The binder covers a surface of a bacterial DarT domain-containing protein that spans helices, strands and loops, and mixes aromatic and aliphatic side chains with charged ones.

Target sequence: MSTPITYNLNPVKGLIFRITHRDNILWILDHGLHCPNGTVFDHNFVPIGNPELIDRRHHREVPIPPGGVLGDYVPFYFTPYSPMMYNIKTGYGGVKKRRNDEIVVLVSSLHQVAKEQRKFVFTDRHAYLRAANFYNNINDLNLVDFKLLRSRDFSRDVEDPEKIERYQAEALVHQSLPVQALLGIVCYTKAVADEVQSVLRVRKITMRTLVKPSWYF

Starting design, an 88-residue minibinder: GRKMTREEVKQKIKEALEEARGIDDNEPDHLAGRIAEVIRLFVFMLMFEQGKTDEQAEQLVKDILKELGVKNIKRYMKIRFEDDFKDF

Modelled complex:
Amino acid sequence: MSTPITYNLNPVKGLIFRITHRDNILWILDHGLHCPNGTVFDHNFVPIGNPELIDRRHHREVPIPPGGVLGDYVPFYFTPYSPMMYNIKTGYGGVKKRRNDEIVVLVSSLHQVAKEQRKFVFTDRHAYLRAANFYNNINDLNLVDFKLLRSRDFSRDVEDPEKIERYQAEALVHQSLPVQALLGIVCYTKAVADEVQSVLRVRKITMRTLVKPSWYF
Amino acid sequence: GRKMTREEVKQKIKEALEEARGIDDNEPDHLAGRIAEVIRLFVFMLMFEQGKTDEQAEQLVKDILKELGVKNIKRYMKIRFEDDFKDF
């Protein structure tokens, strides 16, 4: 068993992660991240993930302020090492396979979200589930199962059938998140990181670009 | 899900190794790390999708790597990355 390498996944840091296709970076750097139900969208967006789940979750109600439905939010995970990253790599569940060098990880934190005066909620498990609990106070982040996230292990446990759902806890940013809230962009290879750095330089955006192959499957 | 046969697992490992060897990022030290990542992926896949224990998954991946002619397997299985989120 490998030594844990993710000690800084914790309720104090409140780090949040969004995976996306590398071809989406240019538009995001120019316009920020936007919820599906908004009027600002990328006509050339390259989707990743499960399209059937994406459609169904857009109508799921958010039971606490700021309310609305999940489609009114930009979703993040509390770890980049997620079931969706695994599914994209492997094709599990019929997800379209993509190479690691097509995928980038956008990094922010709930502290940055608050600093940019954006409302948010977060959940203790996959937000689509009826049983998911919603919170909107950053002081409740200890209710997210960070110990499980640090283990990097969402494999089946017959004695803990809800394990994978808690692993999929979400941060949900209401409406949009500006580029200034991003702490950095993580890439699989130096070649991709160099391209991202070039784009940032042209746009005069100061942001960390890092190569972290261990954040991928 | 449907269980994969051993030969299907072997073919997927072979393809992943070919991909890992084909990445040109001008960092020659990274190939050993990429091979270690292939090993971790398939150990996890066998646990997650096929219900193997950690020990069973590691042994199966090791045996397949031997069949594929991979040298220094023990070294690759022991490579660890120090990767944390302190940069943020």

Every structure and binding outcome here comes from computation, with no experiment behind it. Each round makes one or more swaps in the current lead, the best design so far, and is judged against it. Swapped residues always belong to the binder.

Round 1. What is your best estimate: does Phe88→Arg strengthen, weaken or preserve binding?

Prediction: Weakens it greatly, by this estimate. Phe88 ends the binder's tail loop and rests against the target's Leu15, Val107, Leu183, Gly184, Val186, Leu210 and Trp215. With arginine, the binder has no reliable placement, probably because this greasy patch offers little to compensate a buried charge. The starting design remains the current lead.

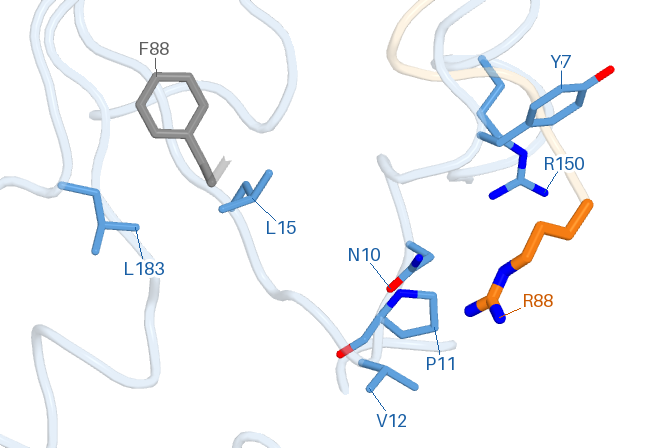
Phe88→Arg laid onto the earlier pose near target Tyr7, Leu15 and Leu183, with the old side chain gray, the new one orange and target residues blue. Only one of the repeated predictions is pictured each time, with dashes for its possible hydrogen bonds; the description keeps to bonds found in a majority of the models.

Round 2. Is the binder improved by Phe44→Leu/Phe85→Ser?

Prediction: It appears not; modelled binding worsens. On helix 2, Leu44 keeps phenylalanine's contacts with target Tyr86, Phe154 and Phe217 but loses Ser155. In the tail, Phe85 lies against target Thr6, Leu9, Leu15, Phe17, Pro80 and Trp215, whereas serine only grazes Asn8, and the binder shifts. Lost nonpolar packing is the likely cost, though the swaps cannot be judged separately. Neither is kept.

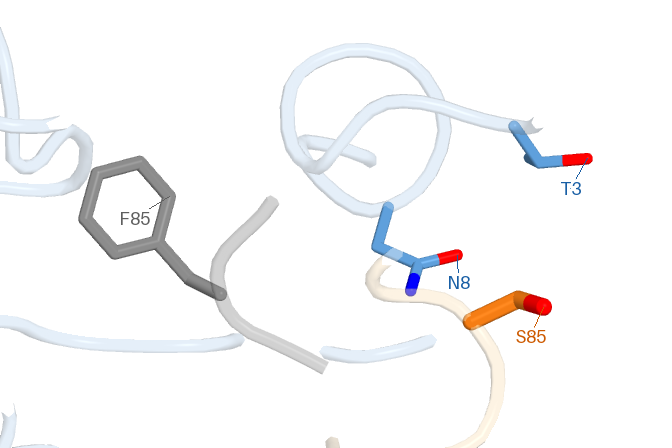
Phe85→Ser near target Thr3 and Asn8, with the old binder laid onto the new pose.

Round 3. Consider Asp25→Tyr/Phe44→Ile. Does it raise, lower or preserve binding?

Prediction: Lowers it sharply. Loop residue Asp25 has no steady partner, while Phe44 nestles among the target's aromatic Tyr86, Phe154 and Phe217. The variant finds no dependable position and is dropped. Branched isoleucine may fit these rings poorly, but the new tyrosine could also be responsible.

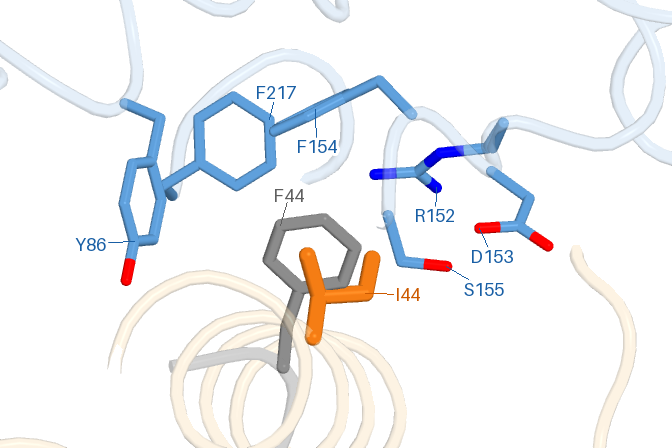
Phe44→Ile with target Tyr86, Phe154, Ser155 and Phe217.

Round 4. Does Glu37→Tyr/Met45→Lys give stronger binding than the current lead?

Prediction: No, binding is expected to weaken. Both positions are on helix 2. Glu37 hydrogen-bonds to target Tyr188 and touches Pro213, and Met45 leans on target Tyr86. The variant's placement is uncertain. Removing a carboxylate and putting a charge in place of methionine are both plausible costs, and both original residues stay.

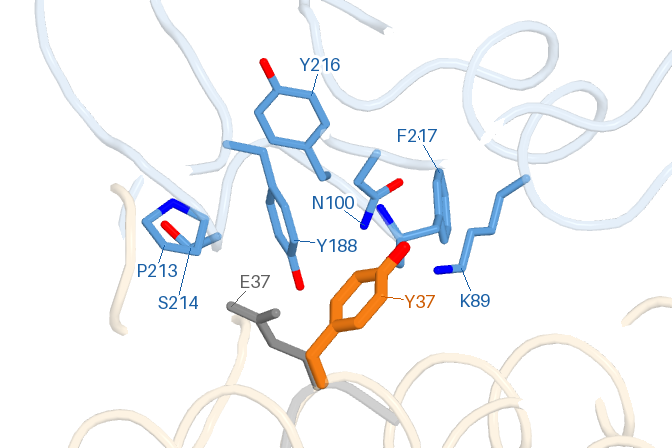
Glu37→Tyr laid onto the earlier pose near target Lys89, Tyr188 and Pro213.

Round 5. Would you estimate that Asp83→Tyr/Lys86→Gln strengthens, weakens or preserves binding?

Prediction: Roughly preserves it, by this estimate. In the tail, Asp83's salt bridge to target Arg152 gives way to a hydrogen bond and packing with the same arginine, perhaps an even trade. Position 86 only brushes the target with either side chain. The current lead stands.

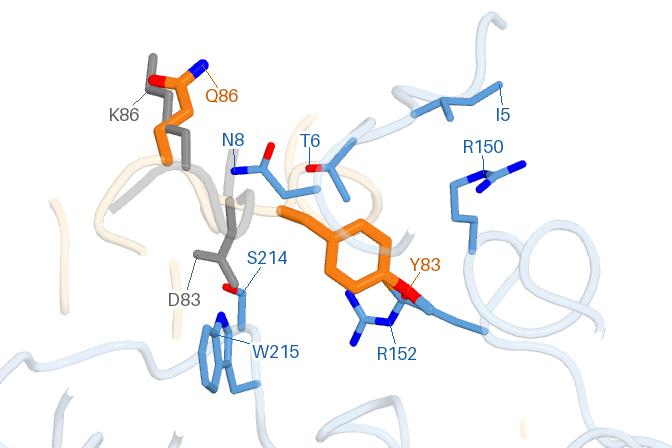
Asp83→Tyr/Lys86→Gln with target Ile5, Thr6, Asn8 and Arg152.

Round 6. Is the binder improved by Arg34→His/Asp54→Lys?

Prediction: It appears so, by a large margin. On helix 3, Asp54 hardly meets the target, but Lys54 hydrogen-bonds to the backbone of target Ser151 and lies against Asp153. A long, positive side chain plausibly suits that acidic neighbor better. Position 34, on helix 2, skims target Tyr188 before and after.

The binder also shifts, and its Glu37 gains a salt bridge to target Lys89, a hydrogen bond to Asn100 and packing against Phe217. Neither swap can take sole credit, and both are carried forward.

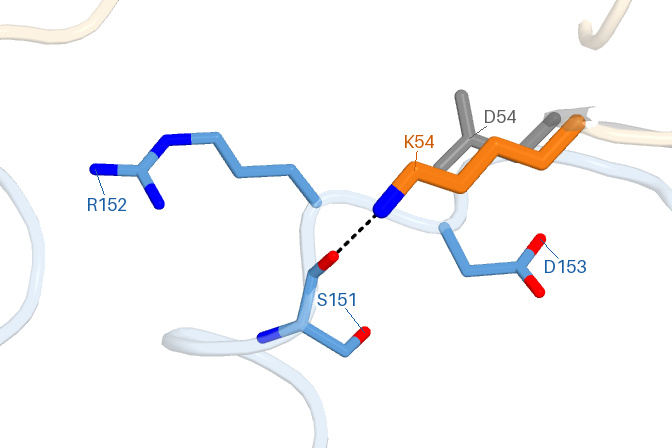
Asp54→Lys near target Ser151, Arg152 and Asp153, with the old binder laid onto the new pose.

Round 7. Consider Leu41→Pro/Phe88→Tyr. Does binding rise, fall or hold?

Prediction: It falls steeply. Leu41 normally sits against target Tyr86 and Phe217, and Phe88 covers the greasy strand patch. The variant cannot be placed with confidence and is set aside. Proline may distort helix 2, and tyrosine's hydroxyl may be costly to bury; either could account for the loss.

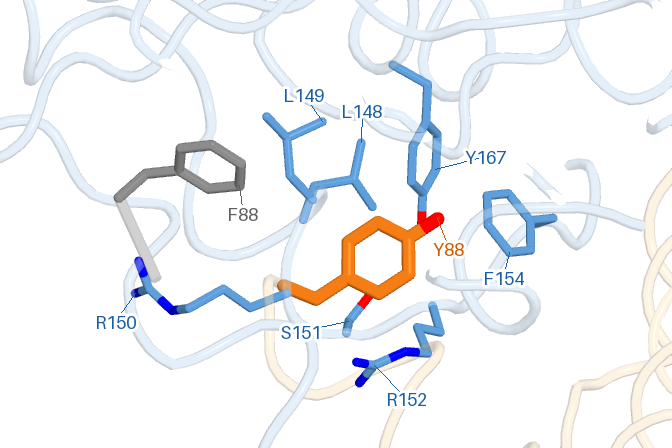
Phe88→Tyr laid onto the earlier pose, with target Leu148, Arg150, Phe154 and Tyr167.

Round 8. Does Met47→Asn/Phe88→Glu bring stronger binding than the current lead's?

Prediction: No, computed binding is far weaker. Met47, on helix 2, runs along target Asp153, Phe154 and Ser155. It and Phe88 both become polar, and no convincing bound arrangement emerges, which suggests a need for nonpolar contact at one or both sites. The pair is discarded.

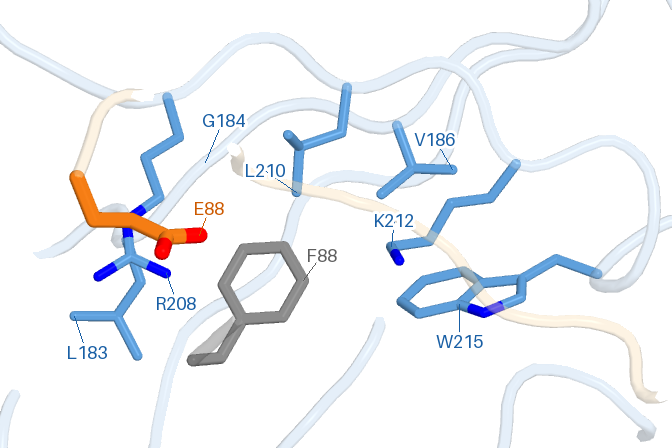
Phe88→Glu laid onto the earlier pose near target Leu183, Val186, Leu210 and Trp215.

Round 9. By your estimate, does Phe85→Ala/Asp87→Leu strengthen, weaken or preserve binding?

Prediction: Weakens it greatly, by this estimate. Ala85 makes a backbone hydrogen bond with target Thr3 but gives up the ring's packing against Leu9, Phe17, Pro80 and Trp215. Leu87 still touches target Leu210, without aspartate's salt bridge to Lys212 or backbone hydrogen bond to Arg208. Both losses may loosen the tail, and the current lead is unchanged.

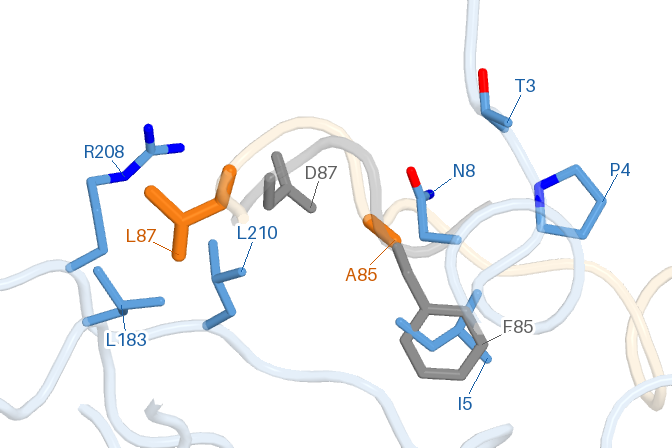
Phe85→Ala/Asp87→Leu with target Thr3, Asn8, Arg208 and Leu210.

Round 10. Does Glu37→Phe/Glu82→Thr improve the binder?

Prediction: It appears not; modelled binding worsens. Phe37 settles against target Pro213 and Ser214 as the binder shifts, but cannot reproduce glutamate's polar bonds to Lys89, Asn100 and Tyr188. Position 82, on helix 4, makes little contact either way, so position 37 is the likelier cause. Neither swap is retained.

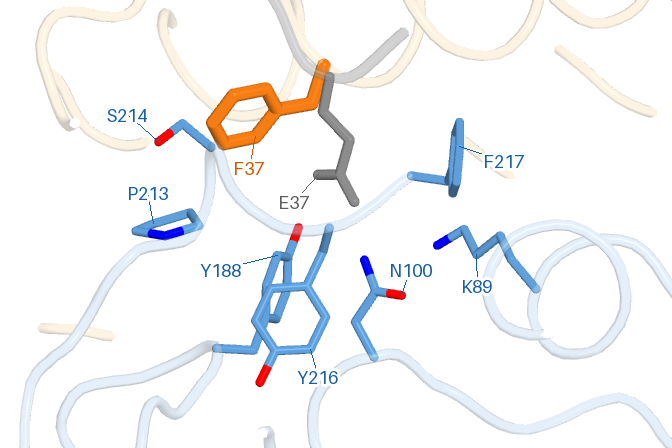
Glu37→Phe with target Lys89, Asn100, Tyr188, Pro213 and Ser214.

Round 11. Consider Met47→Tyr/Lys86→Asn. Does it raise, lower or preserve binding?

Prediction: Lowers it. Tyr47 keeps methionine's contact with target Ser155 but loses Asp153 and Phe154, and the binder's neighboring Phe48 parts from target Pro83 and Arg156. Position 86 stays peripheral. Flexible methionine may follow this target loop better than a rigid ring does. The current lead stays.

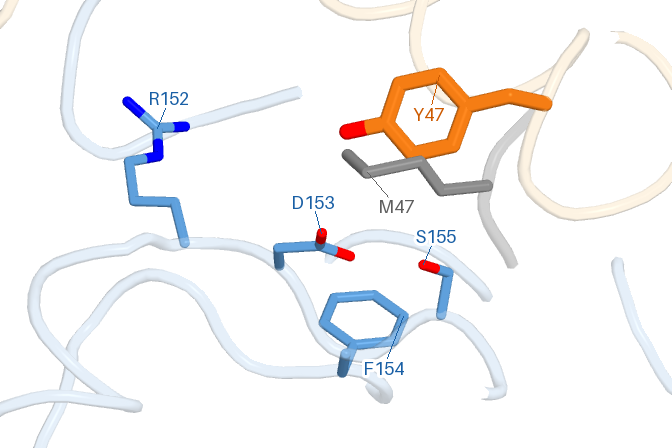
Met47→Tyr with target Asp153, Phe154 and Ser155.

Round 12. Does Asp84→Met/Phe85→Tyr produce stronger binding than the current lead?

Prediction: No; expected binding is about the same. Met84 trades aspartate's contacts with target Tyr7 and Asn8 for packing against Trp215. Tyr85 leaves phenylalanine's nonpolar partners, but touches target Asn8 and forms a backbone hydrogen bond to it. Methionine may partly make up for the ring's lost packing. The pair is not adopted.

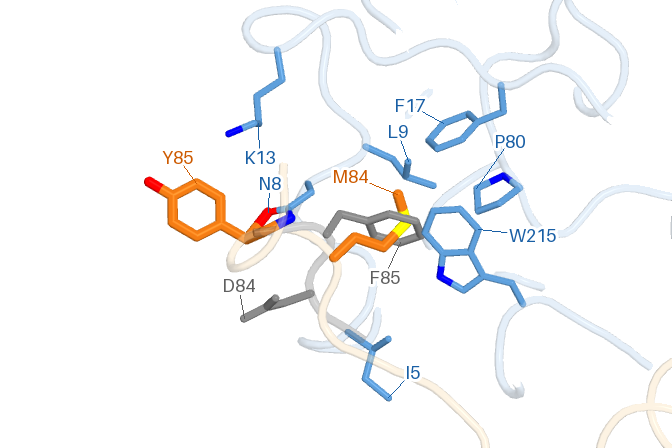
Asp84→Met/Phe85→Tyr with target Asn8, Leu9, Phe17 and Trp215.

Round 13. What is your estimate for Arg40→Ser/Phe81→Arg: stronger, weaker or unchanged binding?

Prediction: Stronger, by this estimate. On helix 2, Arg40 hydrogen-bonds to the backbone of target Pro213 and Tyr216; Ser40 instead bonds to Arg152 and touches Phe217. On helix 4, Phe81 rests against target Tyr81 and Arg152, while Arg81 only grazes Asn8. A small, neutral residue at 40 may suit the positive target Arg152, but contacts are lost as well as gained and do not settle the cause. Both swaps enter the current lead.

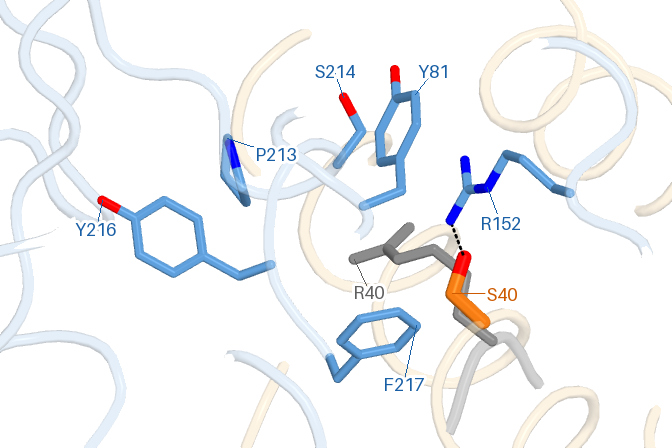
Arg40→Ser with target Arg152, Pro213, Tyr216 and Phe217.

Round 14. Is the binder improved by Glu82→Ser/Asp83→Leu?

Prediction: It appears not; computed binding worsens. In the current lead, Asp83 hydrogen-bonds to target Tyr81 and Trp215. Leu83 still touches that tyrosine but loses those bonds, and both new residues make backbone hydrogen bonds to target Thr3. Binder Asp84 also loses its backbone bond to target Lys212, suggesting a less well seated tail. The pair is dropped.

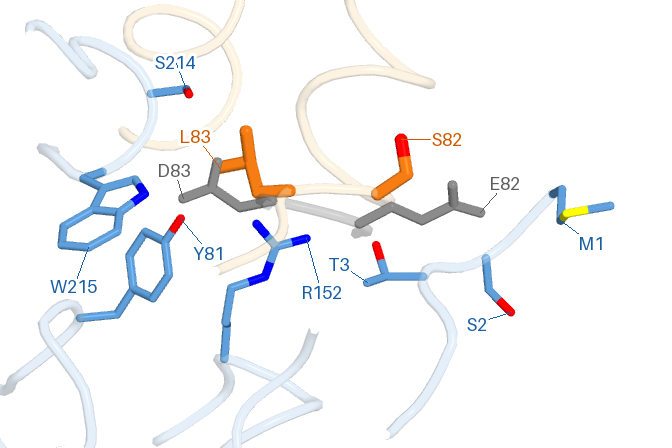
Glu82→Ser/Asp83→Leu with target Thr3, Tyr81 and Trp215.

Round 15. Consider Asp83→Gly. Does it raise, lower or preserve binding?

Prediction: Raises it. Glycine gives up aspartate's packing but hydrogen-bonds to target Tyr81 and Trp215 through its backbone. Binder Arg81 gains a backbone bond to target Asn8, and binder Asp84 gains packing against target Lys212. The gain belongs to this single swap, perhaps because glycine allows backbone angles that let the tail settle. It is carried forward.

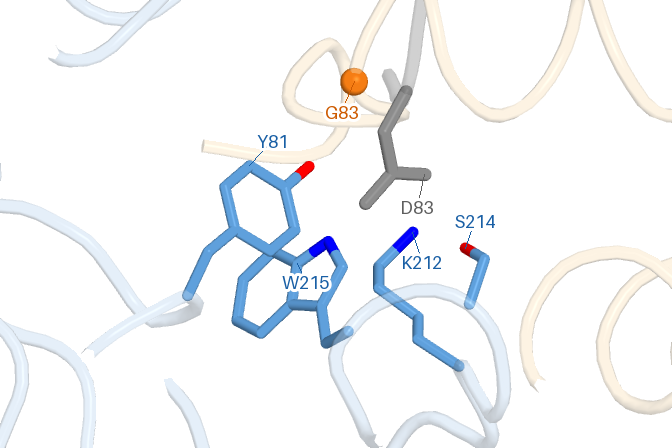
Asp83→Gly with target Tyr81, Lys212 and Trp215.

Round 16. Does Glu49→Trp bring stronger binding than the current lead's?

Prediction: No; modelled binding roughly matches it. On helix 2, Glu49 lies against target Tyr86 and Tyr92 and hydrogen-bonds to the former. Tryptophan keeps the packing and reaches Arg156, but the hydrogen bond goes, as do some contacts of binder Leu41, Met45 and Phe48. Gains and losses seem to cancel, and Glu49 stays.

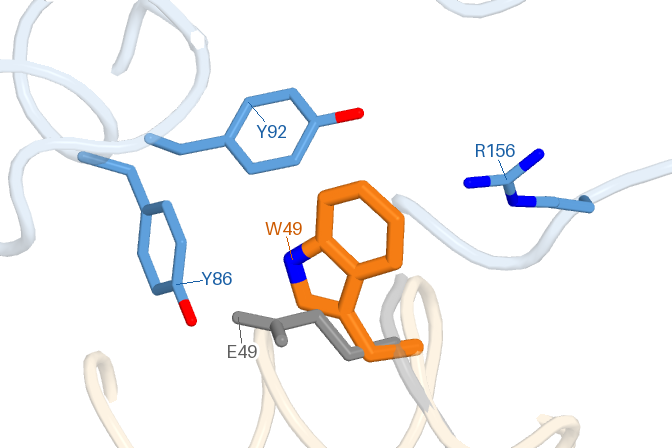
Glu49→Trp with target Tyr86, Tyr92 and Arg156.

The best design overall comes from round 15. It carries Arg34→His/Arg40→Ser/Asp54→Lys/Phe81→Arg/Asp83→Gly and is predicted to bind far better than the start.

Final sequence: GRKMTREEVKQKIKEALEEARGIDDNEPDHLAGHIAEVISLFVFMLMFEQGKTKEQAEQLVKDILKELGVKNIKRYMKIRREGDFKDF

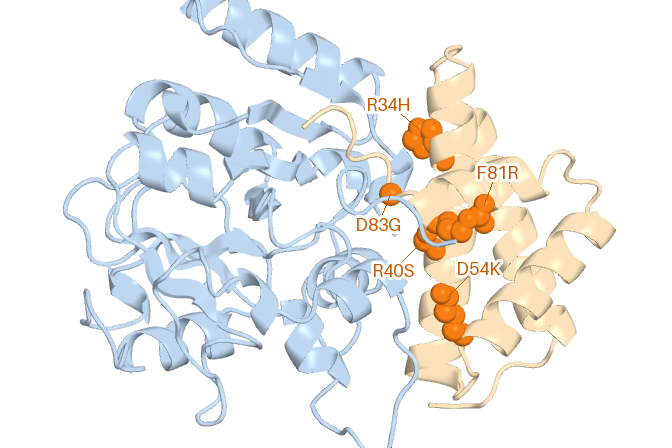
The final complex, with the target pale blue, the binder pale orange and side chains that differ from the start as orange spheres.

The predictions favor a binder that holds this target through helix 2 and the tail. On the helix, they favor nonpolar Leu41, Phe44, Met45 and Phe48 against the aromatic surface of target Tyr86, Tyr92, Phe154 and Phe217, with flexible Met47 along the adjoining loop. Polar residues complete that grip: Glu37 facing target Lys89, Asn100 and Tyr188, small Ser40 by target Arg152, and positive Lys54, on helix 3, by target Ser151 and Asp153. These preferences rest on paired swaps or on modelled contacts alone.

In the tail, single swaps support phenylalanine over arginine at 88, on the target's greasy strands, and glycine over aspartate at 83. Paired swaps suggest an aromatic ring at 85 and an acid at 87, near target Lys212. The predictions discourage charged or polar groups at 88, small residues at 85, rings at 37 or 47, aliphatic replacements for Phe44 and proline in helix 2, while extra bulk at 49 brings no expected gain.